# Designing a minibinder against ThiS

The target is the thiamine biosynthesis protein ThiS from Candidatus Bathyarchaeota archaeon.

Target sequence: MSKEERIQPVKIIIPKNEKSLRNLLKENNVLIQVKNGHRIVLMEGKSLTDLDQVIPLGKKIVVISFSVLGGG

Starting binder sequence: SSEVKEILKNLIKLLKNGELDSEEFRQALRALLKIFKNNPKLKKEIKKYLRDFIKELDKGDEEVIKILKELIKEI

A model of the two together, with the target as the first chain:
Amino acid sequence: MSKEERIQPVKIIIPKNEKSLRNLLKENNVLIQVKNGHRIVLMEGKSLTDLDQVIPLGKKIVVISFSVLGGG
Amino acid sequence: SSEVKEILKNLIKLLKNGELDSEEFRQALRALLKIFKNNPKLKKEIKKYLRDFIKELDKGDEEVIKILKELIKEI
């Protein structure tokens, strides 16, 4: 990935094959930020929190980066 | 504060590029607003940003403006 894409606050991920959310996020270099709460993951308007759920082929995953979301 | 504006700009860009359809765009915005539902200060800030963002949109963006105005009423 280019450095410019890493600064985008919104990223769309569309899996090319069925896989777990964990593997999908890992392949796209956003898994750590999702686990730390700095990024949220949406599918069909629902926030996804179960990393072991299986994401169907072709489903759009929207990853949004919010620095204020890391509240804890 | 400008973080929400950047997210909105990116979502609108994705809608205009055809990477999101209007239903997906609405669902993404509603999900974001739900996340901030328990923070009245952020809710007020989001409303302000949406209204200000509408002022920045071009006349060719009427569908986006309509969607944003509907969402402001839902907040």

All structures and binding effects described here come from computation, not from experiment.

## The rim near target Pro9 and Ile40

The first variant, E6A, removes a glutamate in the binder's first helix that only grazes target Pro9. Predicted binding is essentially unchanged, so the starting design remains the current lead. Ala6 grazes the same proline, which suggests that the acidic side chain contributes little.

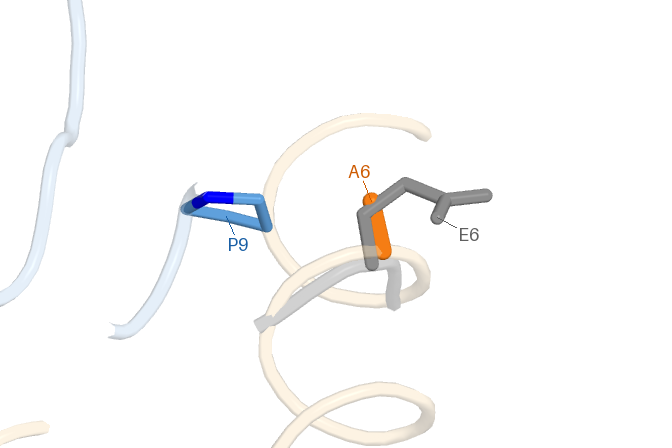
E6A beside target Pro9, with the old side chain in gray, the new one in orange and the target in blue. Each close-up shows one of several predicted models, with close polar atoms joined by dashes; the discussion ignores those that don't recur across predictions.

I35T changes a second-helix isoleucine that rests against target Ile40. Affinity is expected to stay about level, and the swap is not kept. The smaller, more polar Thr35 hardly reaches Ile40, so close packing here seems dispensable.

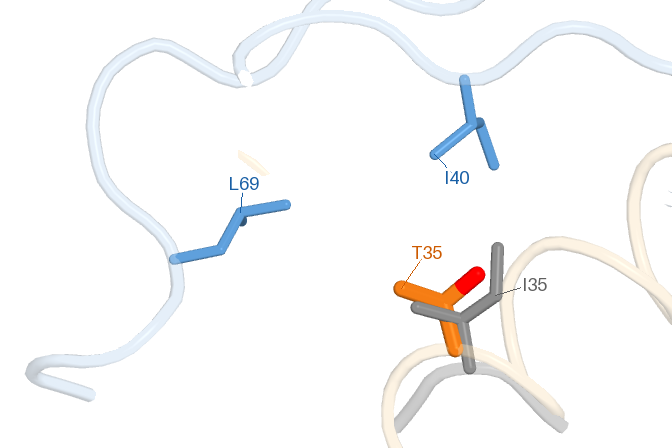
I35T with target Ile40 and Leu69.

L20Y/I35M/F36I alters three hydrophobic contacts: the binder's loop residue Leu20 meets target Ile12, while its Ile35 and Phe36 meet target Ile40 and Phe66. This variant is predicted to bind more weakly. It cannot be placed reliably on the target, so its new contacts are unknown and no single swap can be blamed.

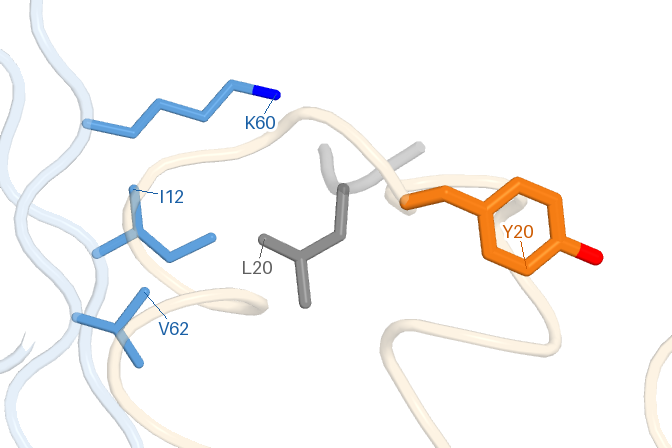
L20Y, overlaid on the lead's pose, with target Ile12, Lys60 and Val62.

E6D shortens the binder glutamate beside target Pro9 while keeping its charge. The predicted effect is neutral, and the lead stands. Asp6 makes the same glancing contact, again pointing to a tolerant position.

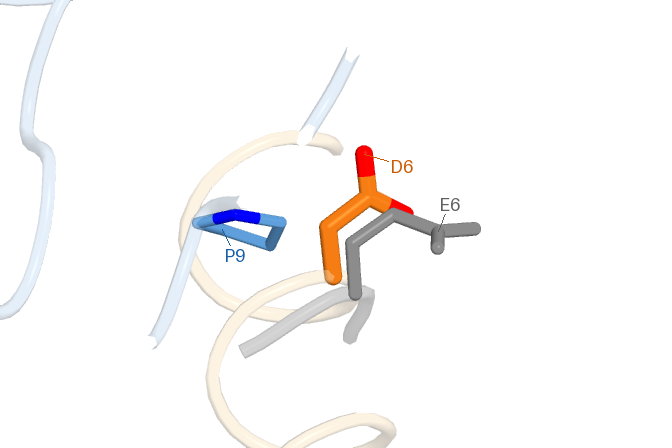
E6D next to target Pro9.

## The two helices and the target's strands

In I7Q/Q27T/I35W, the binder gives up Ile7, nestled among target Val10, Ile64 and Phe66; Gln27, against target Glu44 and Gly45; and Ile35, on target Ile40. The combination is expected to reduce affinity, and no dependable bound structure emerges. Burying a polar glutamine among hydrophobic groups is plausibly costly, although the other swaps could also be responsible.

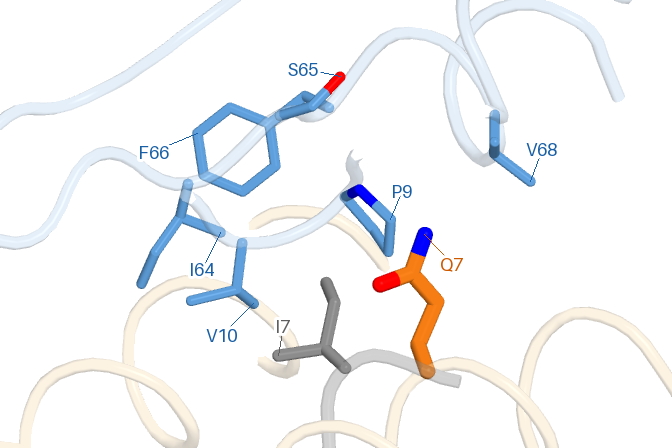
I7Q among target Pro9, Val10, Ile64 and Phe66.

D21N/E24K/A31L replaces binder Asp21, which brushes target Lys60; Glu24, which forms a salt bridge with that lysine; and Ala31, which sits against target Leu42 and Gly45. The variant is expected to be a much weaker binder. Its placement is uncertain, but chemistry offers two suspects: Lys24 would bring like charges together, and Leu31 may be too large for the space alanine occupies.

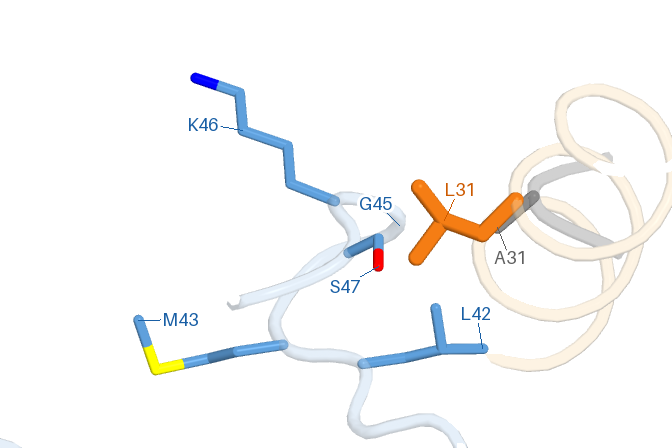
A31L, superimposed on the lead's pose, near target Leu42, Gly45 and Ser47.

E6S/E24W/A31L changes binder Glu6 near target Pro9, along with the same salt-bridging Glu24 and closely fitted Ala31. It is predicted to diminish binding sharply, again without a trustworthy bound arrangement. Tryptophan cannot replace the charge pair with target Lys60. However, this variant and the previous one both lose Glu24 and gain Leu31, so they cannot separate the two explanations.

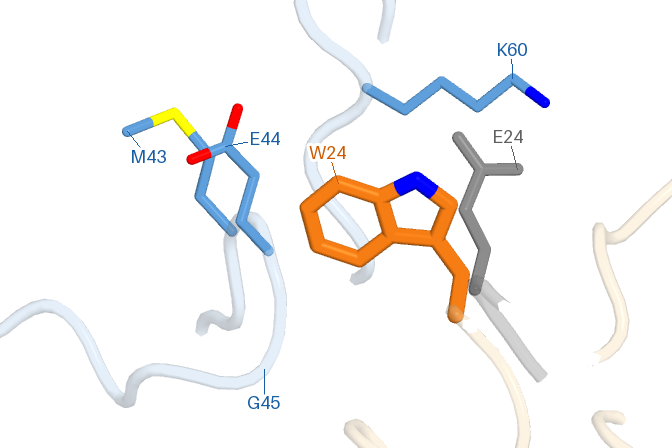
E24W, overlaid on the lead's pose, with target Met43, Glu44, Gly45 and Lys60.

N10S/Q27D/F36L shrinks three binder residues: Asn10 on target Pro9 and Val10, Gln27 on target Glu44 and Gly45, and Phe36 on target Phe66. The variant is predicted to bind more tightly and replaces the starting design as the current lead. Ser10 keeps both partners, Asp27 keeps only Gly45, and Leu36 has no lasting contact with the target. These sparser contacts do not explain the gain, which belongs to the three swaps as a set.

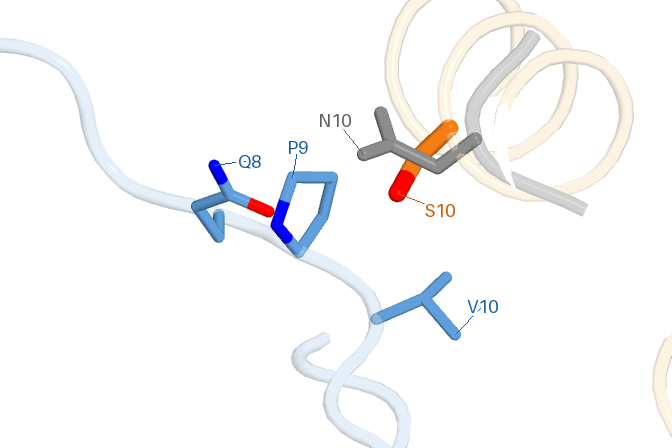
N10S with target Gln8, Pro9 and Val10.

## Around target Ile12 and Lys60

E19F replaces a binder loop glutamate whose backbone forms a hydrogen bond with target Lys60. The predicted effect is negative. Phe19 retains that bond, so the cause probably lies in the side chain. An acid may be useful near the lysine, or an aromatic ring may be poorly suited to a site where it finds no packing partner on the target.

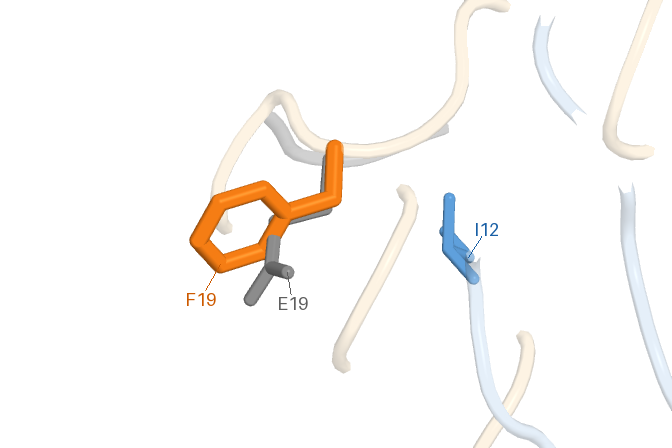
E19F near target Ile12.

L14A trims a first-helix leucine that lies across target Val10 and Ile12. No real change in affinity is expected, and the lead keeps Leu14. Ala14 loses Val10 and only skims Ile12, suggesting that this packing can be spared when the rest of the interface is intact.

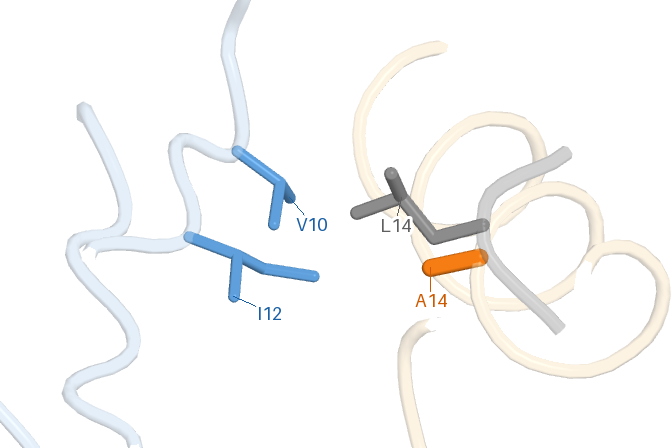
L14A with target Val10 and Ile12.

E19D/L20F/L32T changes binder Glu19, bonded to target Lys60; Leu20, against target Ile12; and Leu32, against target Phe66. Predicted binding holds steady, and none of the swaps is carried forward. Asp19 preserves the charge and backbone bond, Phe20 spreads over target Ile12, Lys60 and Val62, and Thr32 still meets Phe66. Binder Leu36 and Asn39 also pick up target Phe66 and Leu69, respectively. The extra contacts may be worth little, or a polar threonine in hydrophobic surroundings may offset them.

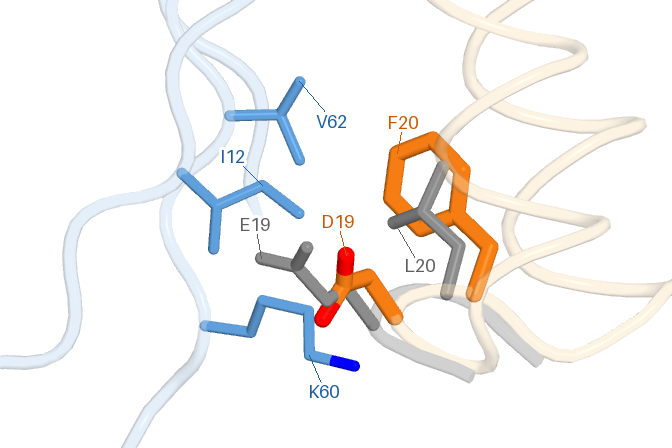
L20F and E19D with target Ile12, Lys60 and Val62.

## The second helix over target Leu42 and Val62

A28T enlarges a second-helix alanine that makes only faint contact with target Leu42. The swap is expected to enhance affinity, and this variant becomes the current lead. Thr28 now reaches target Val62, probably filling space that alanine leaves empty. Nearby contacts shift too: binder Leu36 engages target Phe66, and binder Ala31 settles against target Gly45 as binder Asp27 leaves it. Because the swap is made alone, it can take the credit.

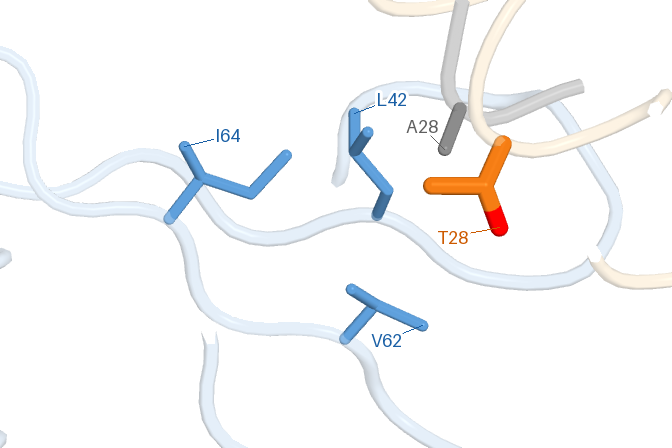
A28T with target Leu42, Val62 and Ile64.

E6R/A31G/K34R replaces binder Glu6, at the edge of target Pro9; Ala31, against target Leu42 and Gly45; and Lys34, which has no consistent target partner. The trio is predicted to boost binding and joins the lead. Arg6 and Gly31 touch the old partners only lightly, Arg34 brushes target Gly45, and binder Ile7 gains contact with target Pro9. Glycine might ease a tight fit, consistent with the poor predictions for both Leu31 variants, but the arginines could equally account for the gain.

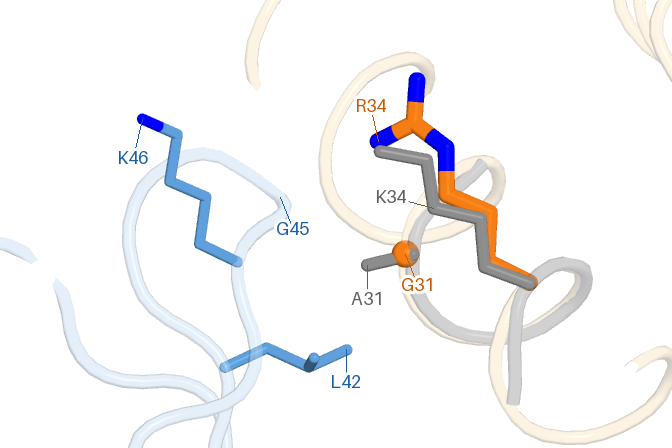
A31G and K34R with target Leu42, Gly45 and Lys46.

## The hydrophobic surface around target Phe66

I7L/L11I/E24I changes binder Ile7, against target Pro9, Ile64 and Phe66; Leu11, against target Val10; and Glu24, paired with target Lys60. The variant is predicted to bind far more weakly. Leu7 and Ile11 keep the same partners. Ile24 still touches Lys60, but the salt bridge disappears, as does the lysine's hydrogen bond to the backbone of binder Glu19. Losing these polar links is the likeliest cause, though altered branching in the first helix may contribute.

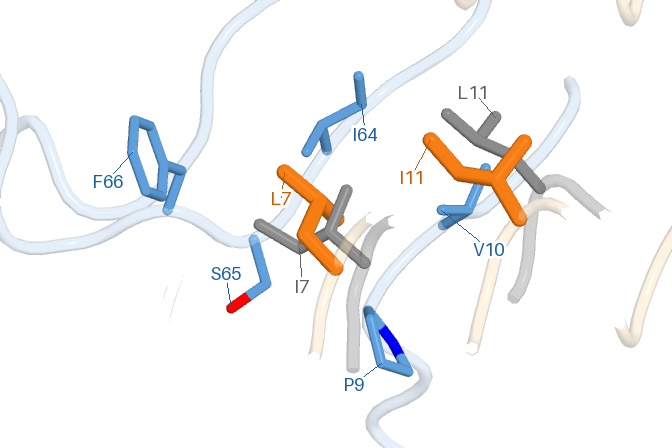
I7L and L11I with target Pro9, Val10, Ile64 and Phe66.

R34Q/I35Q/L42F alters binder Arg34, just touching target Gly45; Ile35, now against target Ile40 and Leu69; and the binder's own Leu42, a loop residue on target Val68. The predicted effect is negligible, so the lead is retained. Gln34 has no steady partner, Gln35 keeps only Ile40, and Phe42 meets both target Phe66 and Val68. Gains and losses may cancel, and position 35 again appears to accept a polar residue.

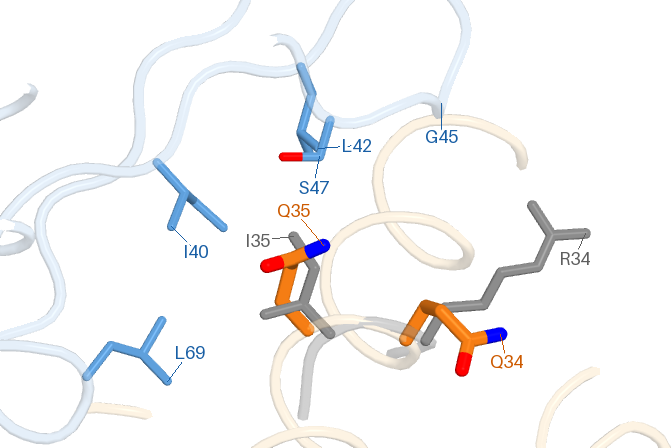
I35Q and R34Q with target Ile40, Leu42, Gly45 and Leu69.

K5R/L14A/L32I changes binder Lys5, which makes no regular target contact; Leu14, across target Val10 and Ile12; and Leu32, now against target Ile64. This variant is expected to be a weaker binder. Arg5 stays unengaged, Ala14 only skims Ile12, and Ile32 touches target Ile64 and Phe66. Since L14A alone is neutral in an earlier lead, the β-branched Ile32 may fit awkwardly, or Leu14 may matter more in this setting. The contacts do not settle the question.

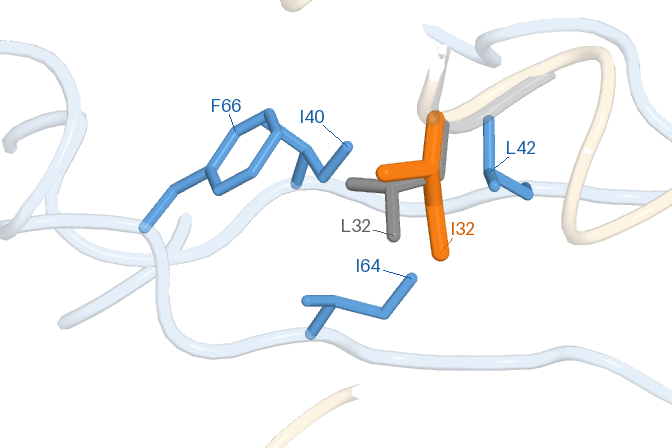
L32I with target Ile40, Leu42, Ile64 and Phe66.

## The whole interface

The best design carries E6R/N10S/Q27D/A28T/A31G/K34R/F36L. It is predicted to bind much more tightly than the starting design, and its interface is modelled with confidence.

Final binder sequence: SSEVKRILKSLIKLLKNGELDSEEFRDTLRGLLRILKNNPKLKKEIKKYLRDFIKELDKGDEEVIKILKELIKEI

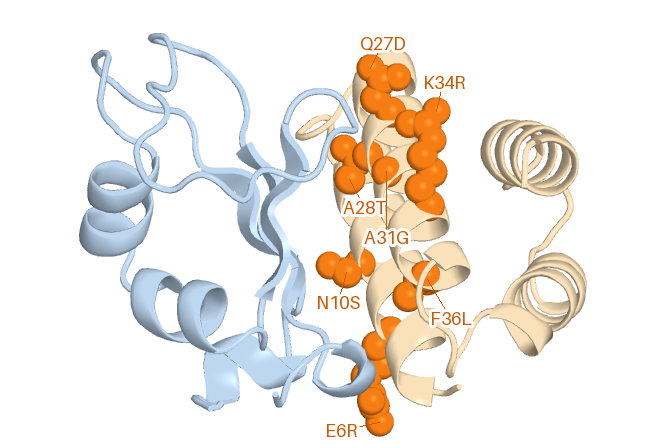
The final complex, with the target in pale blue, the binder in pale orange and side chains that differ from the start as orange spheres.

The predictions favor a binder that covers the target's hydrophobic strands and neighboring residues with aliphatic side chains. Binder Ile7 meets target Pro9, Ile64 and Phe66, while binder Leu11, Leu14 and Leu20 cover target Val10 and Ile12. Binder Leu32 rests on target Ile64, and binder Val4 and Leu36 on target Phe66.

Polar links flank this surface. Binder Glu3, never varied, forms hydrogen bonds with target Ser67 and the backbone of target Val68. Binder Glu24 and the backbone of Glu19 hold target Lys60, and the predictions favor keeping both positions acidic. Every variant lacking Glu24 is predicted to bind far more weakly, although each carries other swaps too.

Along the binder's second helix, size seems to matter. Threonine at 28 has the clearest support, and a very small residue appears to suit 31. Ser10, Asp27, Leu36, Gly31 and the arginines at 6 and 34 are favored only as members of their groups, while positions 6 and 35 tolerate several side chains. The predictions argue against phenylalanine at 19 and, less directly, against removing the acid at 24, adding bulk at 31 or putting a polar residue at 7. They do not reward extra contacts for their own sake.